# Fitting a minibinder to an Alteribacter KTSC domain

A protein surface built largely from strands and loops poses a mixed chemical problem: greasy groups need covering, while charged side chains and backbone amides need partners in exchange for the water they lose. Here that surface belonged to a KTSC domain-containing protein from Alteribacter, and the binder had 74 residues.

Target sequence: MLNQPVKQTYYKVHKVTNSIEQKTVEHERTLTMDQNEIQTAHRSFKFKDVFDISYRPLQEEEGLLYLHTSKGVYSYMVKDDPAPFIDAFKKLDRQES

Starting binder: SEEEEEVDEDGDSEVEDFDIQVRVLKRVVKKYIRKSSSKTRRKLRRILRAAESVKSVSQVKRLFRALKEVLEED

All structures and binding effects described here were computed, not measured in a laboratory. The starting binder could not be placed on the target with confidence.

## Q to N at position 21

Q to N at position 21 was predicted to strengthen binding and became the running best. In the binder's first helix, the shorter amide only grazed target V73. With no reliable earlier pose to compare, the gain had no clear explanation.

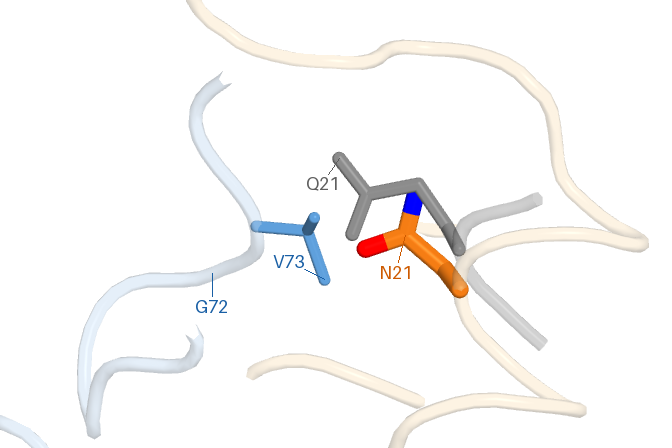
Q to N at position 21 near target G72 and V73, with the old side chain gray, the new one orange and target residues blue. Here and below, any dashes link polar atoms that lie close in one sampled model; a bond that most other predictions lack is treated as absent in the text.

## K to E at position 31 and K to R at position 61

With both substitutions, the binder was expected to bind worse. Its K31, in the first helix, had brushed target F51 and D52, and its K61, in the third, target S70 and K71. The variant had no dependable pose. An acid near D52 might have been repelled, but either substitution could have been responsible.

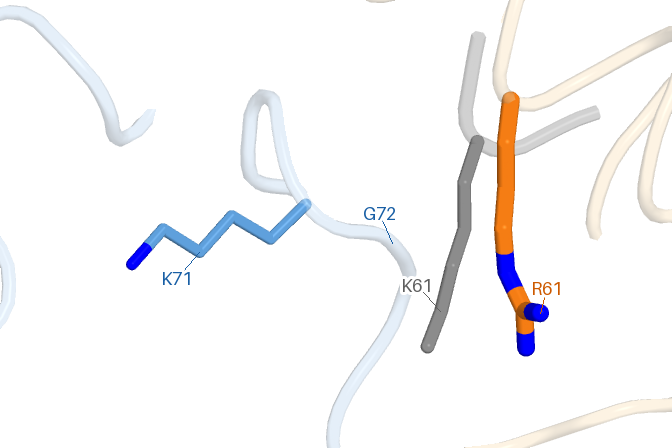
K to R at position 61, with target K71 and G72.

## D to Q at position 12

The prediction classed D to Q at position 12 as affinity-reducing. This loop residue traded a glancing contact with target K12 for equally faint ones with V13 and S75. Binder E9 and D10 gained hydrogen bonds, but perhaps the lost negative charge mattered more.

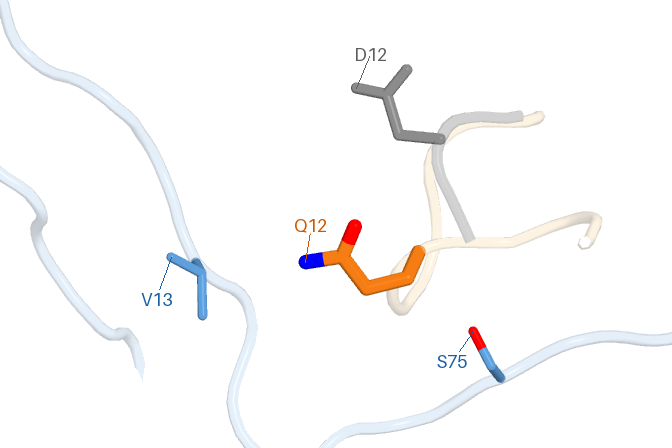
D to Q at position 12 near target V13 and S75, with the old binder laid onto the new pose.

## D to Y at position 10

D to Y at position 10 raised predicted affinity over the running best and was kept. The loop aspartate had no consistent partner, whereas tyrosine packed against target V13, plausibly because a ring offers nonpolar surface that a short acid lacks.

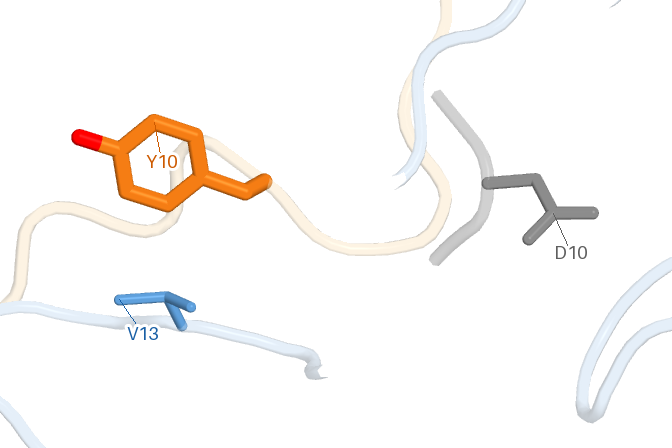
D to Y at position 10 beside target V13, with the old binder laid onto the new pose.

## Y to Q at position 32

Y to Q at position 32 was expected to weaken binding. Tyrosine in the first helix had rested against target F51; glutamine hardly reached it, and binder K31 lost its hydrogen bond to the F51 backbone. A flexible amide was probably poor cover for that ring.

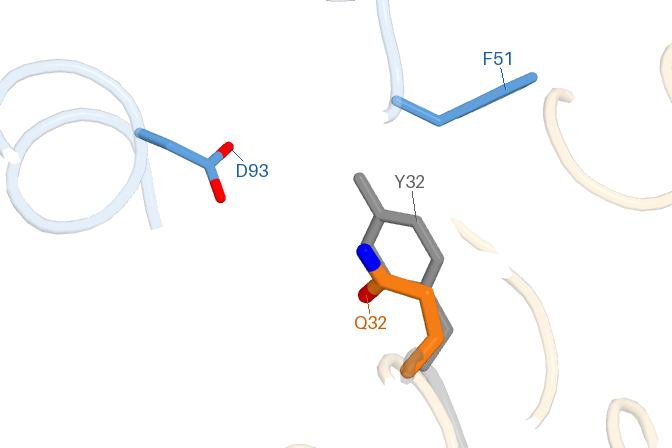
Y to Q at position 32, with target F51 and D93.

## S to N at position 1 and D to E at position 12

This pair made the binder a weaker predicted partner. Neither residue at position 1 held a steady contact. Binder E12 kept the aspartate's hydrogen bond to target Y10 and packing on Y10 and Y76, but its salt bridge moved from R43 to R29. Although binder S13 gained a hydrogen bond to target S75, the longer acid may have fitted less well; it was not tested alone.

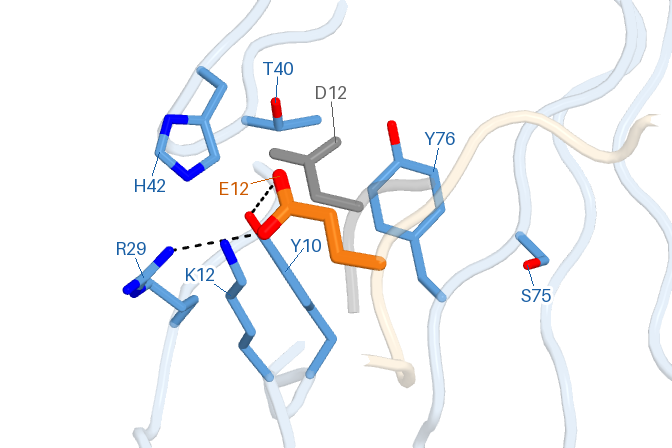
D to E at position 12 among target Y10, K12, R29, T40, H42, S75 and Y76.

## E to R at position 14 and V to L at position 24

With these substitutions, modelled binding was worse. Arginine in the loop packed on target Y74 as glutamate had, while leucine in the first helix added Y66 to valine's contacts with target H68 and V73. Binder D12 and I20 also gained packing, so the contacts did not explain the decline.

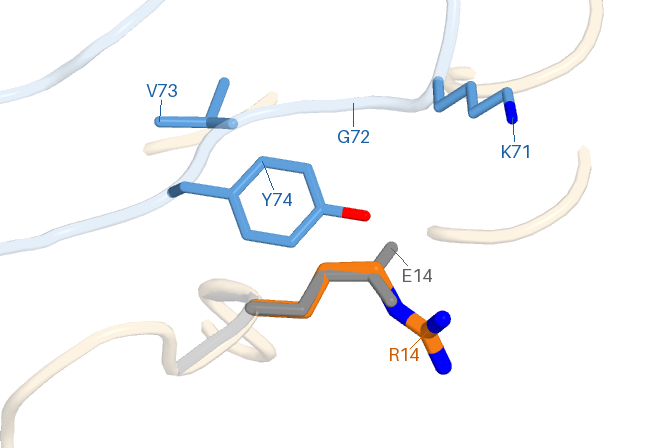
E to R at position 14, with target K71, G72, V73 and Y74.

## E to D at position 72

E to D at position 72 came out roughly neutral for predicted affinity and was not kept. In the third helix, glutamate had lain near the like-charged target D49, whereas aspartate formed a salt bridge with K48. Binder K68 now also approached K48, so attraction and repulsion may have cancelled.

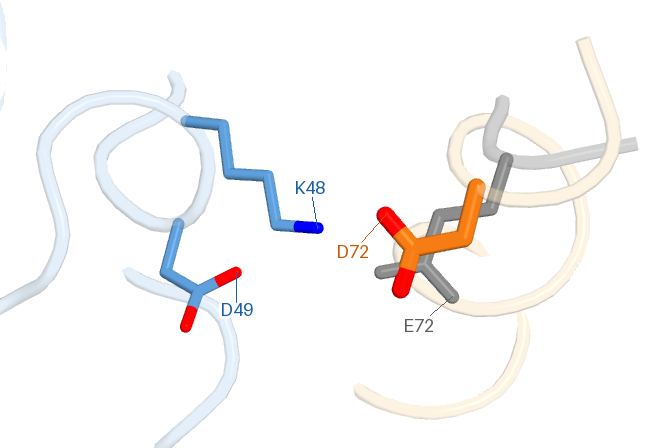
E to D at position 72, with target K48 and D49.

## E to L at position 14 and V to T at position 28

Together these substitutions raised predicted affinity greatly, and both were carried forward. Leucine packed on target Y74 without bringing a charge against the ring. Threonine, in the first helix, kept valine's packing on target F51 and replaced packing on H68 with a hydrogen bond. Binder D12 gained packing on target T40 and R43, while binder Y10 left V13. Both substitutions made chemical sense, but their shares could not be separated.

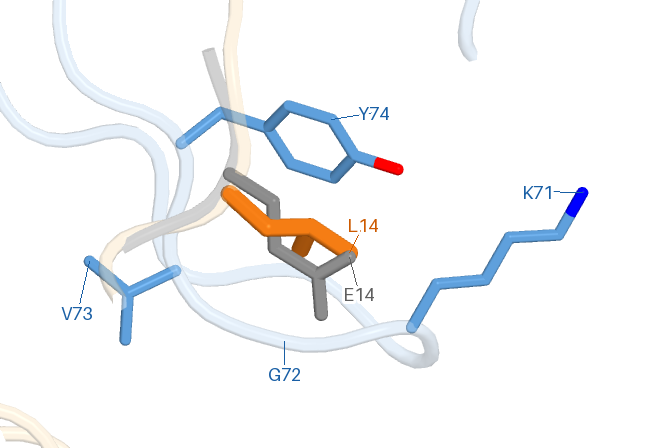
E to L at position 14, with target K71, G72, V73 and Y74.

## Y to F at position 10

Y to F at position 10 was expected to leave binding much as it was, so tyrosine stayed. Binder Y10 had by then no steady partner; phenylalanine packed on target V13 and made a backbone hydrogen bond with it. Binder E9 and K31 gained packing, while D12 lost its packing on target R43. The hydroxyl appeared dispensable.

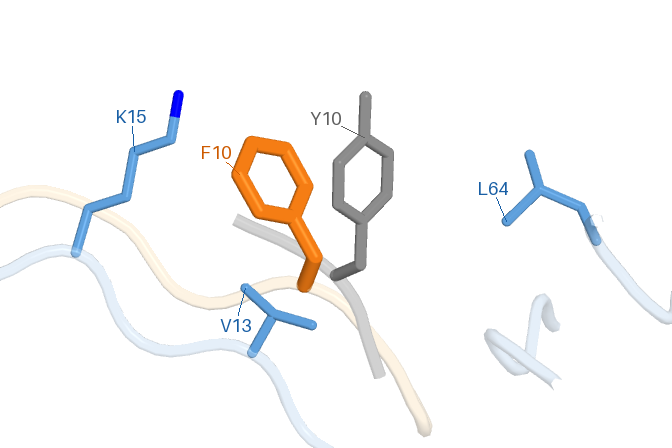
Y to F at position 10, with target V13, K15 and L64.

## V to L at position 24

On its own, V to L at position 24 strengthened predicted binding and joined the running best. Leucine again reached target Y66 as well as H68 and V73, apparently outweighing the loss of binder Y32's hydrogen bond to the target F51 backbone. This cast suspicion on arginine at position 14 in the earlier pair, though the background had also changed.

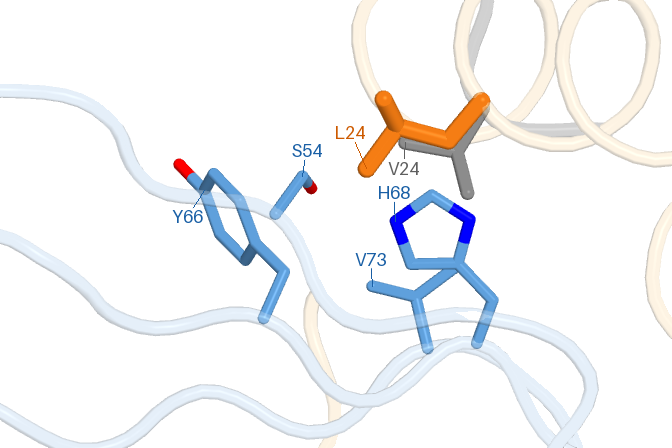
V to L at position 24, with target S54, Y66, H68 and V73.

## S to I at position 1

With S to I at position 1, the binder was predicted to bind about equally well, and serine remained. The terminal residue merely exchanged a fleeting contact with target K15 for one with L58, presumably burying little.

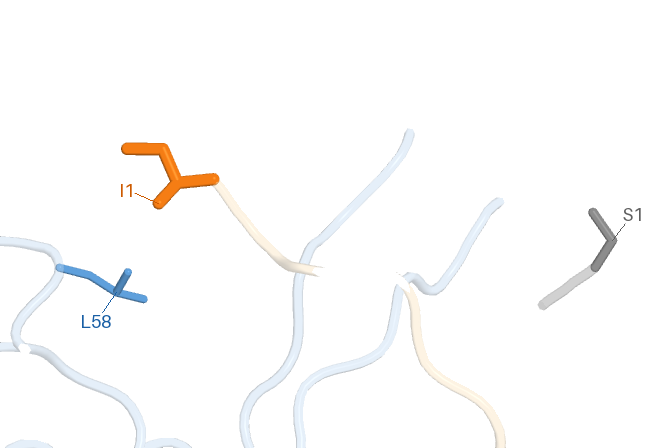
S to I at position 1 near target L58, with the old binder laid onto the new pose.

## E to D at position 5 and L to Y at position 67

The prediction marked this pair as affinity-reducing. The shortened loop acid lost its salt bridge to target K12 and only skimmed H14, K15 and T17. Tyrosine in the third helix packed on target F51, as leucine had. The pose shifted: binder D8 lost target R43 and Y74, while binder D12 engaged R43 and S75. Neither substitution could be singled out.

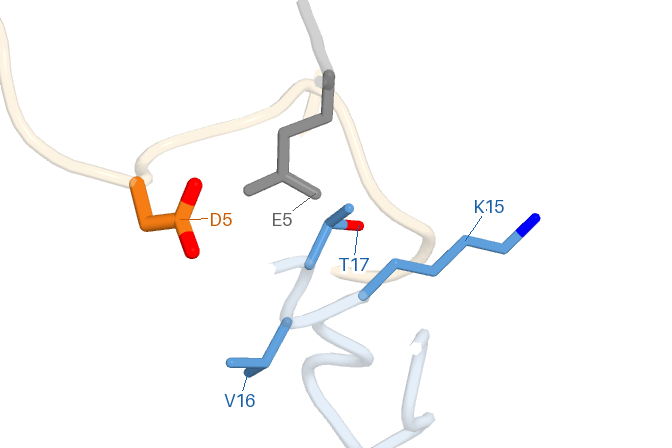
E to D at position 5 near target K15, V16 and T17, with the old binder laid onto the new pose.

## E to R at position 5

E to R at position 5 kept predicted affinity near baseline and was dropped. Arginine gave up the target K12 salt bridge for slight contacts with K15, V16 and T17. Binder D8 again lost its partners, while binder E6, Y10 and D12 found new ones. The K12 bridge thus seemed expendable.

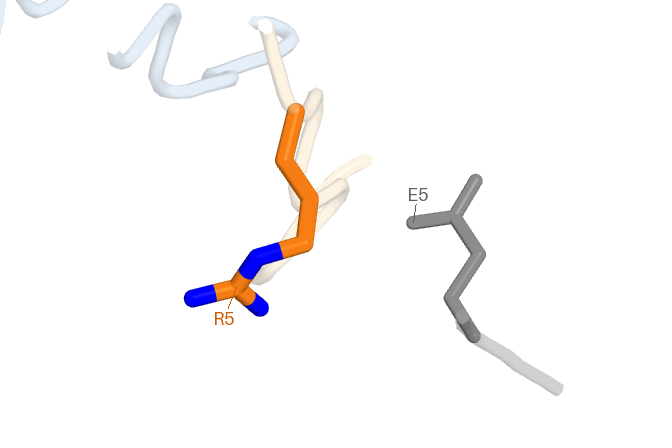
E to R at position 5, with the old binder laid onto the new pose.

## E to K at position 2

E to K at position 2 was expected to leave binding about unchanged and was not adopted. Glutamate had grazed target K15; lysine had no steady partner. As the pose shifted, binder E5 and D8 lost their salt bridges, but binder D12 bonded to target Y10 and R43, perhaps compensating.

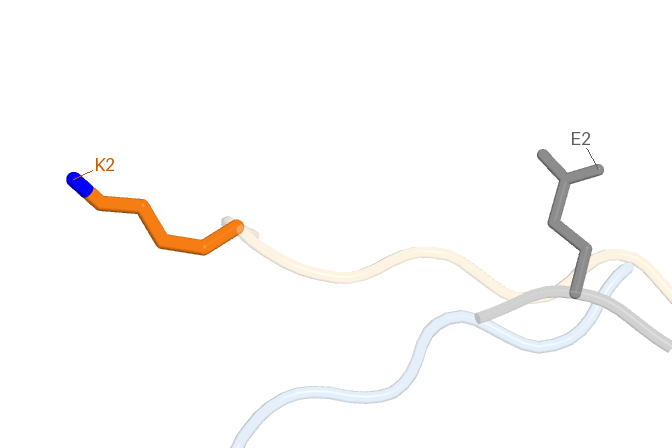
E to K at position 2, with the old binder laid onto the new pose.

## D to H at position 12 and L to H at position 67

These substitutions left the binder far weaker in prediction, with no trustworthy pose. Binder D12 had hydrogen-bonded to target T40 and nestled against H42, R43, Y74 and Y76, while binder L67 had covered target F51. Histidine removed the acid from one site and put a polar ring in the other; either could have been damaging.

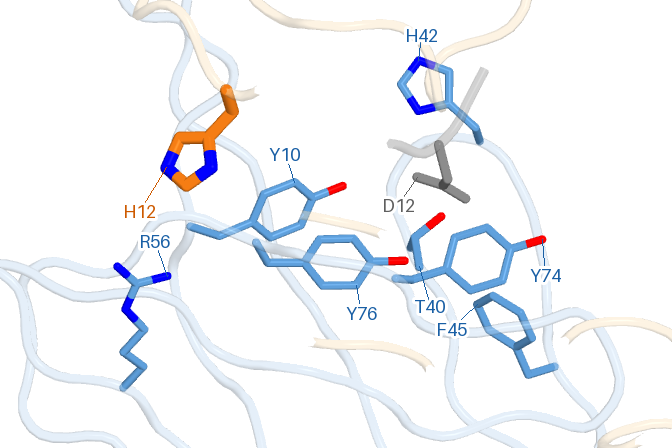
D to H at position 12 among target Y10, T40, H42, F45, R56, Y74 and Y76, with the variant laid onto the earlier design's pose.

## What this target wants from a binder

The best design carried Y10, L14, N21, L24 and T28. It had a confident modelled interface and far better predicted binding than the start.

Final binder: SEEEEEVDEYGDSLVEDFDINVRLLKRTVKKYIRKSSSKTRRKLRRILRAAESVKSVSQVKRLFRALKEVLEED

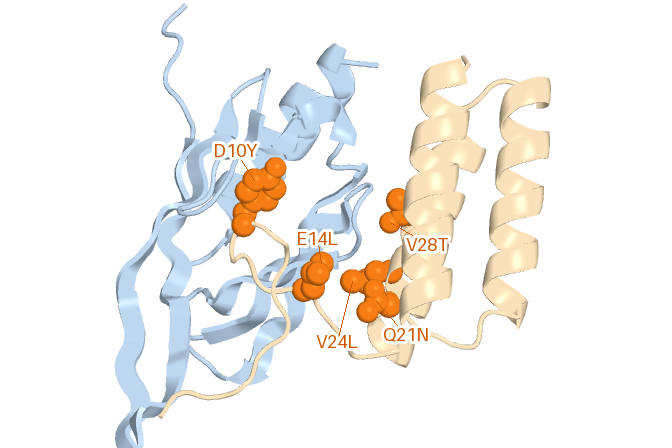
The final complex, with the target pale blue, the binder pale orange and side chains that differ from the start as orange spheres.

The predictions favored nonpolar cover for target F51, supplied by binder T28, Y32, F64, L67 and L71, and leucine at position 24 to span target Y66, H68 and V73. They strongly favored, as a pair, leucine at 14 against target Y74 and threonine at 28 bonding to H68. At the edge, binder K31 and K35 paired with target D93, and binder K68 with D49.

In the loop, binder S13 and V15 made backbone hydrogen bonds with target S75 and V73. The predictions preferred a ring to aspartate at position 10, where tyrosine finally lay against target H42 and R43. At position 12 they preferred aspartate: every variant replacing it fared worse, though only glutamine was tested alone.

They argued against glutamine at 32 and, less certainly because these came in pairs, against an acid at 31, arginine at 14, and tyrosine or histidine at 67. Single substitutions at positions 1, 2, 5 and 72 made little predicted difference.